Biochemist: The target is a periplasmic heavy metal sensor from a Verrucomicrobiota bacterium, possibly just one domain of it. The site is mostly helical, with hydrophobic patches bordered by polar residues and loops.

Target sequence: MKHFCGTNLTSRRILAHAMWKIGSKRGWSCALAIVVWVSGSQLGLYAQQTTKLTPKVVAMVSAPPVEVKDDDPPLLQLKKQRFNAALSEMKDRADLYNRGLTRVNELIAVAERLFPAEVELYDKPEEKAQVLQRHLDVYNEAQANLEKQVREGMLPHAELERLVYDKLSLEIDLFNVKNAHDGHQ

Starting minibinder, 63 residues: QSDPAAGIDLFFLFLLQLRGIEISAAYRLRQAPDGSAEAARRAQRFFQTRFDNLLAEFESRVD

This is the structural model for those sequences.
């Protein structure tokens, strides 16, 4: 999605606003804007600049690219290249996160492209279903965690509803993969 | 042997939980009276504590 709040707002306008806010020592209203103001202002980056993914967590995405073989069918070569591009982007954005230059939503968006790209590496429905089930297992565990956060009053219920929508979308994909060959029933 | 797919799955699970913590911290800041610098520091400490705990949990899962 492109929602662009005045963005052909040139970078000059954004820079001018940033300079004005830097000159304000501690505008007492700016604290409320810190989390909402995640548009790259100095105060908007405050909450994220002190948090770093550790090397052990970054290593979780150290998977090597899949091998693109010269004798793979041309479509499979493209599918592998697409998967590898998403994997490479995820690694780079994990680094950008540690530098305060990206947000967790952008990393999640990469994973949301990476997972379908992984499914498409396989032609057999049973292989696609296994990958989709793996992805569903992630959402199931995430759901259990977010339910706990909601029960503890730490997270708005709407965030759980968003996750459930994404999980159901995967369940629909899994159903379609399994029933593409069972359509006689 | 680590299955490379298992690492990616675990990282995505971490990201989904991290997003929840970010939203929770924002919610606590919005509930603070008058948006003081002190309210911002409290929200940051809340976030930092939850972030550190999440890191420790997920590091233990790869060990």
């Amino acid at each position: 999605m492109k929602h662009f709040c005045g963005t052909n707002l040139t970078s000059r306008r954004i820079l001018a606003h940033a300079m004005w806010k830097i000159g304000s020592k501690r505008g007492w209203s700016c604290a409320l804007a810190i989390v909402v103001w995640v548009s790259g202002s100095q105060l908007g980056l405050y909450a994220q600049q002190t948090t770093k993914l550790t090397p052990k967590v970054v290593a979780m995405v150290s998977a090597p690219p899949v091998e693109v073989k010269d004798d793979d069918p041309p479509l499979l070569q493209l599918k592998k290249q697409r998967f590898n591009a998403a994997l490479s982007e995820m690694k780079d954005r994990a680094d950008l996160y540690n530098r305060g230059l990206t947000r967790v939503n952008e990393l999640i968006a990469v994973a949301e492209r990476l997972f379908p790209a992984e499914v498409e590496l396989y032609d057999k429905p049973e292989e696609k279903a296994q990958v989709l089930q793996r992805h569903l297992d992630v959402y199931n565990e995430a759901q259990a965690n977010l339910e706990k956060q909601v029960r503890e009053g730490m997270l708005p219920h709407a965030e759980l509803e968003r996750l459930v929508y994404d999980k159901l979308s995967l369940e629909i994909d899994l159903f379609n993969v399994k029933n593409a060959h069972d359509g006689h029933q | 042997q680590s299955d490379p797919a298992a690492g990616i799955d675990l990282f995505f699970l971490f990201l989904l939980q991290l997003r929840g913590i970010e939203i929770s911290a924002a919610y606590r800041l919005r509930q603070a009276p008058d948006g003081s610098a002190e309210a911002a520091r409290r929200a940051q400490r809340f976030f930092q504590t939850r972030f550190d705990n999440l890191l420790a949990e997920f590091e233990s899962r790869v060990d």

Structural biologist: All structures here are models, and every binding effect is predicted from them, not measured. Mutated positions belong to the binder, which has two helices, and the partners they touch belong to the target.

Biochemist: What happens with L to F at position 15 and E to M at position 22?

Structural biologist: Both sit in the first helix, L15 against V104, L107 and I108, and E22 against V104. Predicted binding is greatly reduced, and no reliable pose emerges. Phenylalanine may crowd that patch, though either mutation could be responsible.

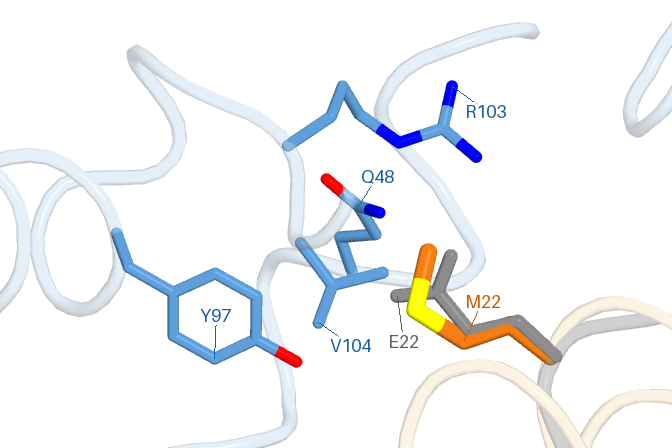
E to M at position 22, overlaid on the earlier pose near target Y97, R103 and V104, with the old side chain gray, the new orange and target residues blue. Throughout, dashed lines are the polar contacts of just the one model drawn; the text follows the consensus of the predictions, so the two can differ.

Biochemist: And L to K at position 10 with R to K at position 61?

Structural biologist: L10 rests on M60, while R61, in the second helix, forms a salt bridge with E141. This is a poorer predicted binder. K61 keeps the bridge, but K10 finds no stable partner and two other binder residues lose contacts with M60. Losing hydrophobic cover there is the likelier cause.

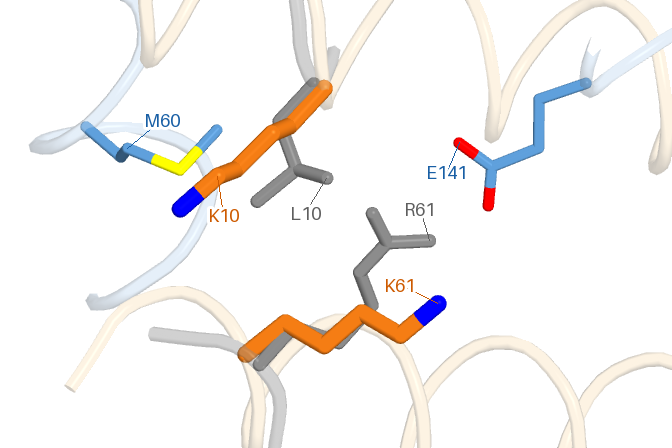
L to K at position 10 and R to K at position 61, with target M60 and E141.

Biochemist: What about F to V at position 12 and Q to R at position 17?

Structural biologist: F12 contacts I108, A111, F115, V138 and Y139, and Q17 hydrogen-bonds to N145. Predicted binding is improved, making this the running best. V12 retains A111, F115 and V138, R17 lies against N145 without the bond, and binder L15 gains M90. The helix may settle differently, but neither mutation can be credited separately.

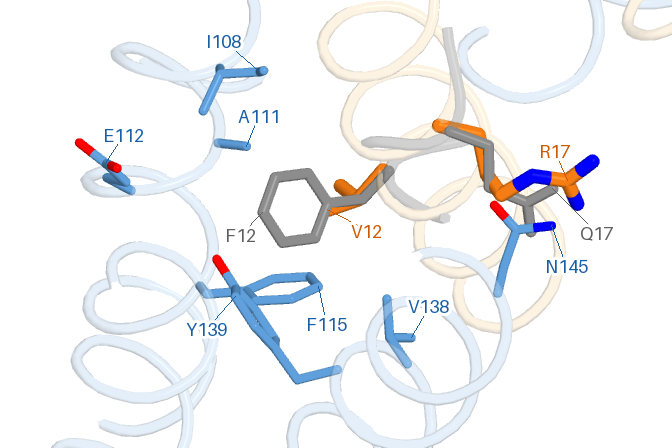
F to V at position 12 and Q to R at position 17, with target A111, F115, V138 and N145.

Biochemist: On that background, E to D at position 22 and F to Y at position 46?

Structural biologist: E22 touches V104, and F46, in the second helix, touches M154. Computed binding goes down sharply, leaving no trustworthy pose. Aspartate suits helices less well than glutamate, which might contribute.

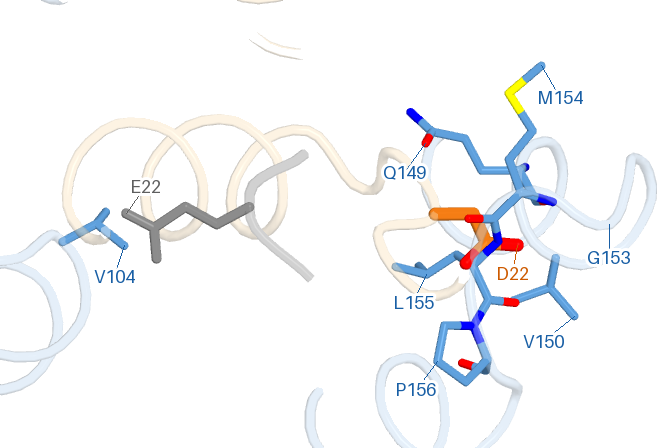
E to D at position 22, overlaid on the earlier pose, with target V104, Q149 and M154.

Biochemist: How about Y to N at position 27 and L to N at position 55?

Structural biologist: Y27 leans on P156 and L55 on T54, both target loop residues. The pair is predicted to be neutral. N27 still reaches P156, and N55 hydrogen-bonds to the backbone of K52 and T54. Contacts lost elsewhere may offset those bonds. Neither mutation is kept.

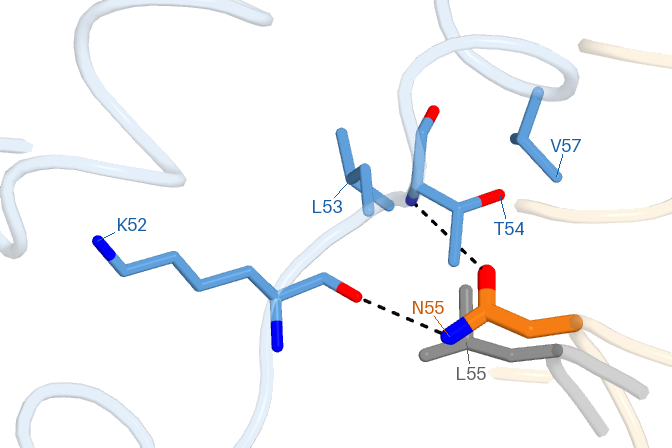
L to N at position 55, beside target K52, L53 and T54.

Biochemist: Take E to D at position 22, A to L at position 26 and Q to F at position 44.

Structural biologist: E22 meets V104, A26 grazes W37, and Q44 has no consistent partner. Together they are predicted to be strongly deleterious, with no dependable pose. Aspartate at 22 is again suspect, though never tested alone.

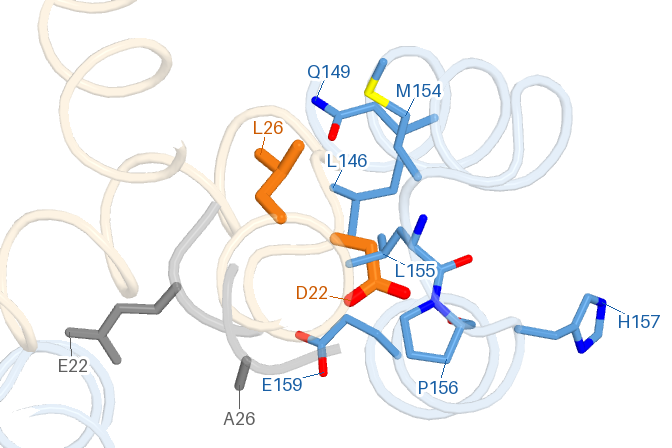
E to D at position 22 and A to L at position 26, overlaid on the earlier pose, with target M154, L155 and P156.

Biochemist: What do L to S at position 16 and S to W at position 24 do?

Structural biologist: L16 nestles among I108, Y139, A142 and L163, and S24 hydrogen-bonds to the M154 backbone. Predicted binding is reduced. S16 only brushes A142, while W24 trades the bond for packing on M154. An emptied hydrophobic pocket and a lost bond could both matter.

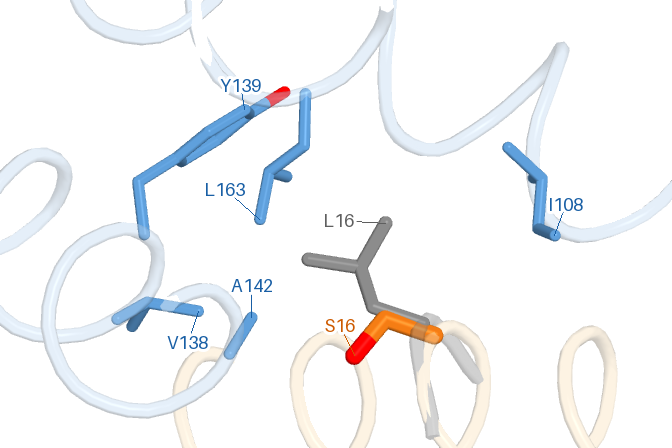
L to S at position 16, among target I108, Y139, A142 and L163.

Biochemist: And L to I at position 10, L to D at position 16 and A to F at position 25?

Structural biologist: L10 covers M60, L16 fills that pocket, and A25 touches W37. The variant is a far poorer predicted binder, without a credible pose. Burying a charge at 16 is probably costly, and like the serine variant, this suggests a need for a nonpolar side chain.

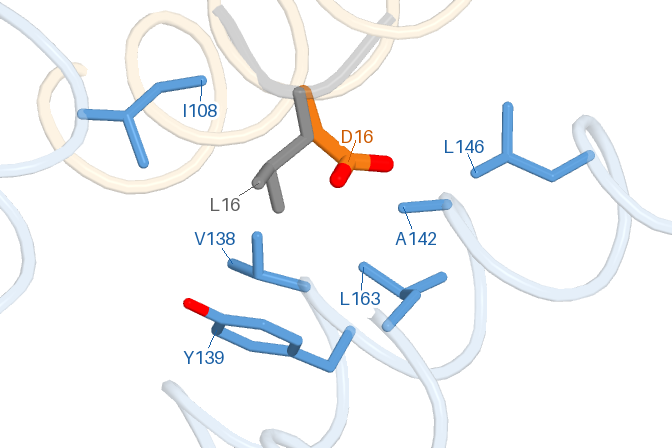
L to D at position 16, overlaid on the earlier pose among target I108, Y139 and L163.

Biochemist: What about R to Q at position 19 with A to R at position 26?

Structural biologist: R19 lies along V104 and I108, close to the positively charged R162, and A26 skims W37. Predicted binding is essentially unchanged. Q19 keeps the hydrophobic contacts and hydrogen-bonds to R162, but R26 approaches R103. One repulsion may simply replace another, and the running best stands.

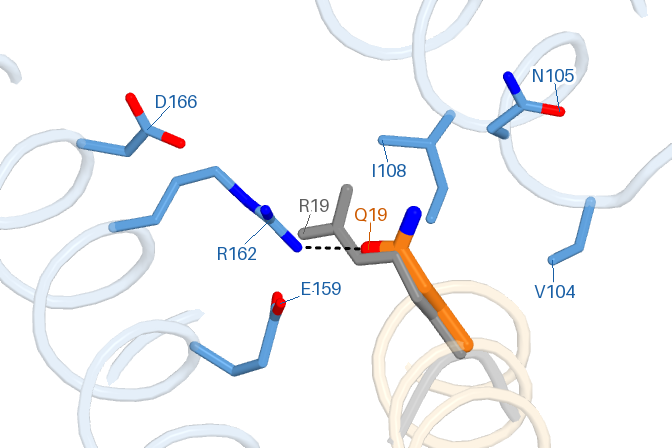
R to Q at position 19, with target V104, I108 and R162.

Biochemist: Consider F to L at position 11, Q to E at position 44 and F to D at position 51.

Structural biologist: F11 spans L53, V57, M60, V61 and M90, Q44 lacks a stable partner, and F51 rests on T51 and K52. Computed binding goes down steeply, and the pose moves. L11 loses L53 and V57, D51 hardly reaches T51, and E44 remains unpaired. Removing two rings probably loosens the packing on this side.

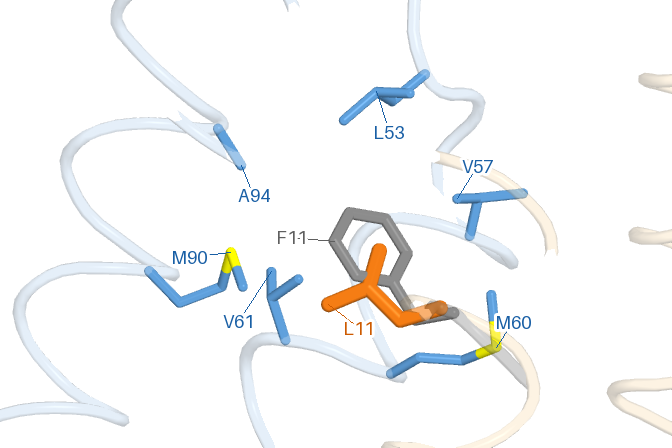
F to L at position 11, among target L53, V57, M60 and M90.

Biochemist: And A to L at position 5, I to K at position 8 and V to Y at position 12?

Structural biologist: A5 grazes E118 and R134, I8 contacts L87 and has a backbone hydrogen bond to M60, and V12 meets A111, F115 and V138. Computed binding holds about level, so none is kept. L5 reaches D137 and V138, K8 forms a salt bridge with E118 but nears R134, and Y12 hydrogen-bonds to Y139. Gains and losses may cancel, and position 12 apparently still accommodates a ring.

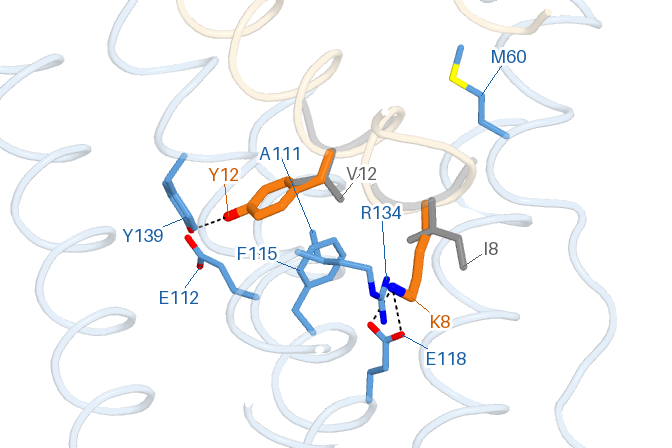
I to K at position 8 and V to Y at position 12, with target E118, R134 and Y139.

Biochemist: How do R to F at position 19, A to L at position 26 and S to V at position 36 fare?

Structural biologist: R19 contacts V104, I108 and R162, A26 brushes W37, and S36, in the binder's loop, has no regular partner. Predicted binding is severely reduced, with no reliable pose. A rigid ring may fit at 19 less easily than flexible arginine or glutamine, but leucine at 26 is also suspect.

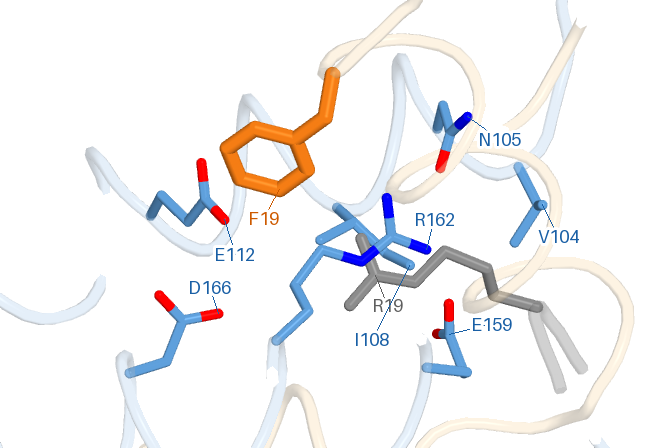
R to F at position 19, overlaid on the earlier pose near target V104, I108 and R162.

Biochemist: What of A to V at position 5, I to V at position 23 and R to I at position 41?

Structural biologist: A5 skims E118 and R134, I23 touches L155, P156 and E159, and R41 makes no lasting contact. The set is predicted to be neutral and is dropped. V5 meets R134, V23 keeps all three partners, and I41 finds none, so the interface seems little altered.

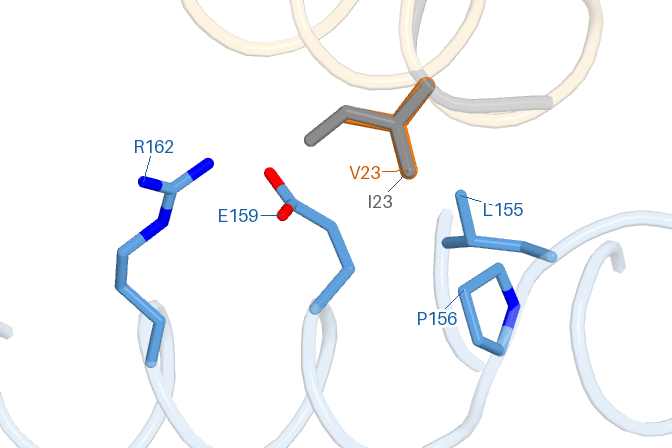
I to V at position 23, beside target L155, P156 and E159.

Biochemist: And G to L at position 7, I to A at position 23 and L to N at position 55?

Structural biologist: G7 scarcely reaches M60, I23 meets L155, P156 and E159, and L55 rests on T54. Computed binding goes up, and this becomes the running best. L7 packs against M60, A23 keeps only E159, and N55 bonds to the backbone of K52 and T54. Leucine plausibly adds hydrophobic cover and steadies the helix, but no mutation is isolated, and N55 appears earlier in a neutral variant.

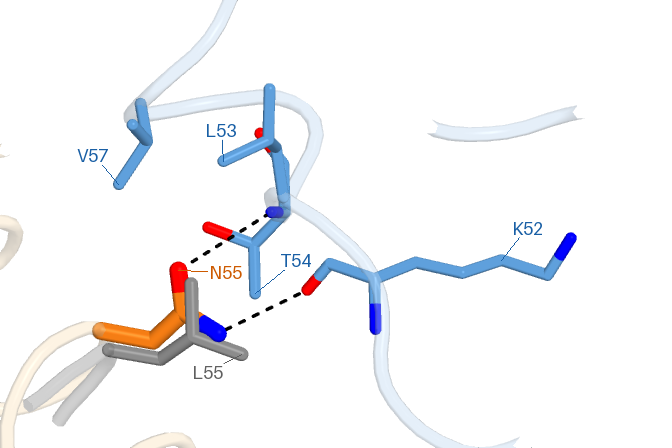
L to N at position 55, with target K52, T54 and V57.

Biochemist: From there, Y to N at position 27 and Q to R at position 48?

Structural biologist: Y27 now lies across M154, L155 and P156, and Q48 hydrogen-bonds to T50. Predicted binding is about the same, so neither is adopted. N27 keeps only P156, and R48 just grazes T51. These loop contacts may contribute little.

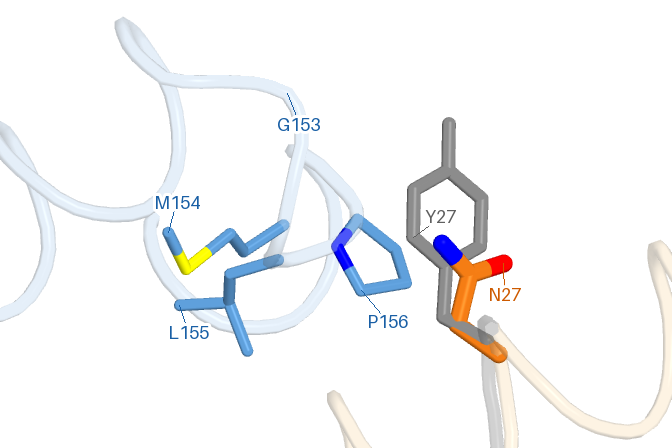
Y to N at position 27, beside target M154, L155 and P156.

Biochemist: What about L to V at position 18 and Q to Y at position 31?

Structural biologist: L18 sits against Y97 and V104, while Q31 brushes G153. The pair is predicted to be highly deleterious, and no convincing pose forms. Valine is shorter and less suited to helices, but the tyrosine could also be responsible.

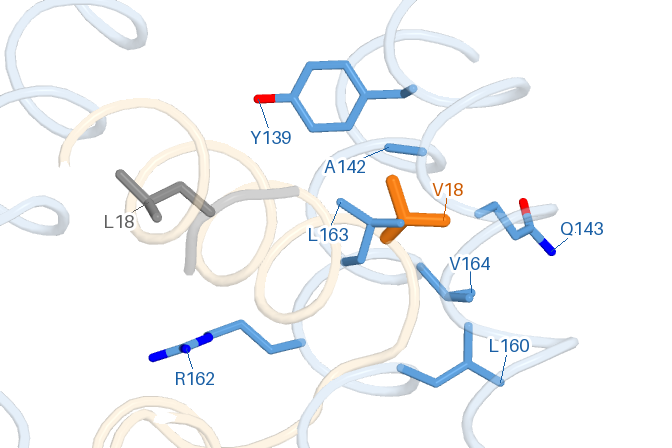
L to V at position 18, overlaid on the earlier pose, with target Y139, R162 and L163.

Biochemist: And F to Y at position 11 with V to I at position 62?

Structural biologist: F11 touches L53, V57, M60, V61, M90 and now L107, and V62, near the binder's end, touches M60. Computed binding barely moves, and the running best remains. Y11 loses L53 and L107 but keeps the rest, while I62 adds K56. Retaining the ring may preserve enough packing.

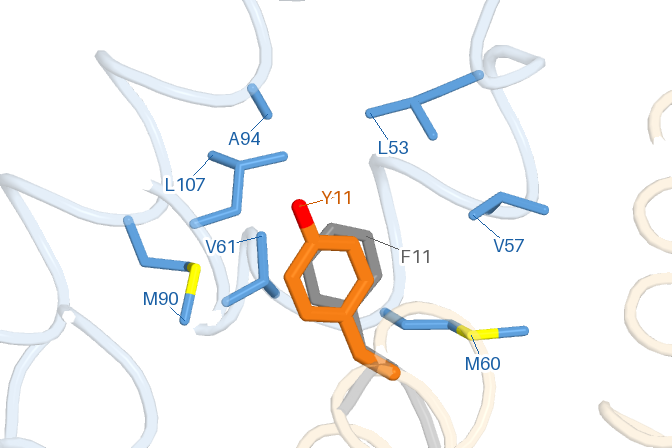
F to Y at position 11, among target V57, M60, V61 and M90.

Biochemist: How about S to A at position 24, Y to N at position 27 and Q to R at position 44?

Structural biologist: S24 hydrogen-bonds to Q149 and the M154 backbone, Y27 covers M154 through P156, and Q44 grazes Y46. Predicted binding is effectively unchanged, and none is kept. A24 loses both bonds, N27 retains only P156, and R44 has no stable partner. Those bonds seem dispensable, so the earlier loss with W24 more likely reflects its bulk or the accompanying S16.

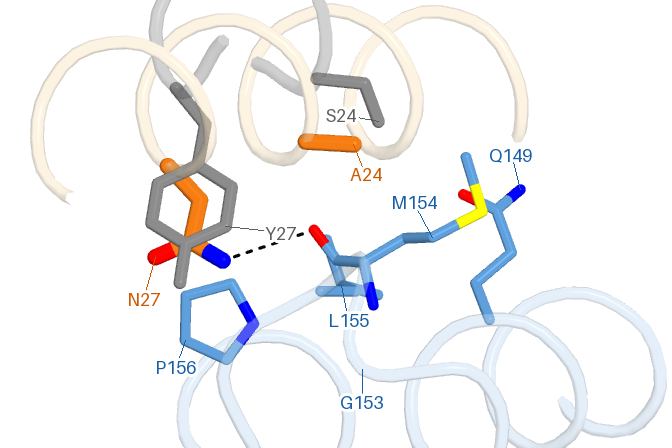
S to A at position 24 and Y to N at position 27, with target Q149, M154 and P156.

Biochemist: Which design comes out best overall?

Structural biologist: The one carrying L7, V12, R17, A23 and N55. It is a better predicted binder than the start, with a confidently modelled interface.

Final sequence: QSDPAALIDLFVLFLLRLRGIEASAAYRLRQAPDGSAEAARRAQRFFQTRFDNLNAEFESRVD

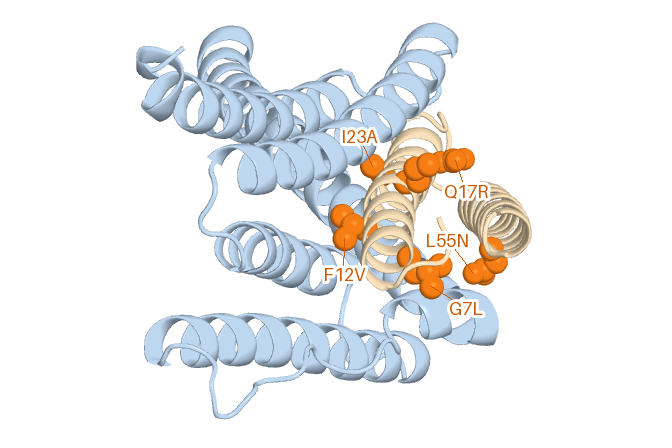
The final complex, with the target pale blue, the binder pale orange and side chains that differ from the start as orange spheres.

Biochemist: So what does this target want from a binder?

Structural biologist: The predictions favor a hydrophobic face on the first helix: leucines at 7 and 10 over M60, an aromatic at 11 against V57 and M90, and leucines at 15, 16 and 18 around V104, I108 and Y139. Valine suffices at 12, and 19 tolerates flexible polar side chains. On the second helix, they favor an aromatic at 51 and a positive charge at 61 facing E141, with asparagine at 55 able to bond to the target's loop backbone. Positions 23 and 27 tolerate smaller residues.

They disfavor charged or small polar residues in place of binder L10, L16 or F51, rings at 15 or 19, leucine at 26, and replacing E22 or shortening L18. Since the mutations all come in groups, each of these preferences remains an inference.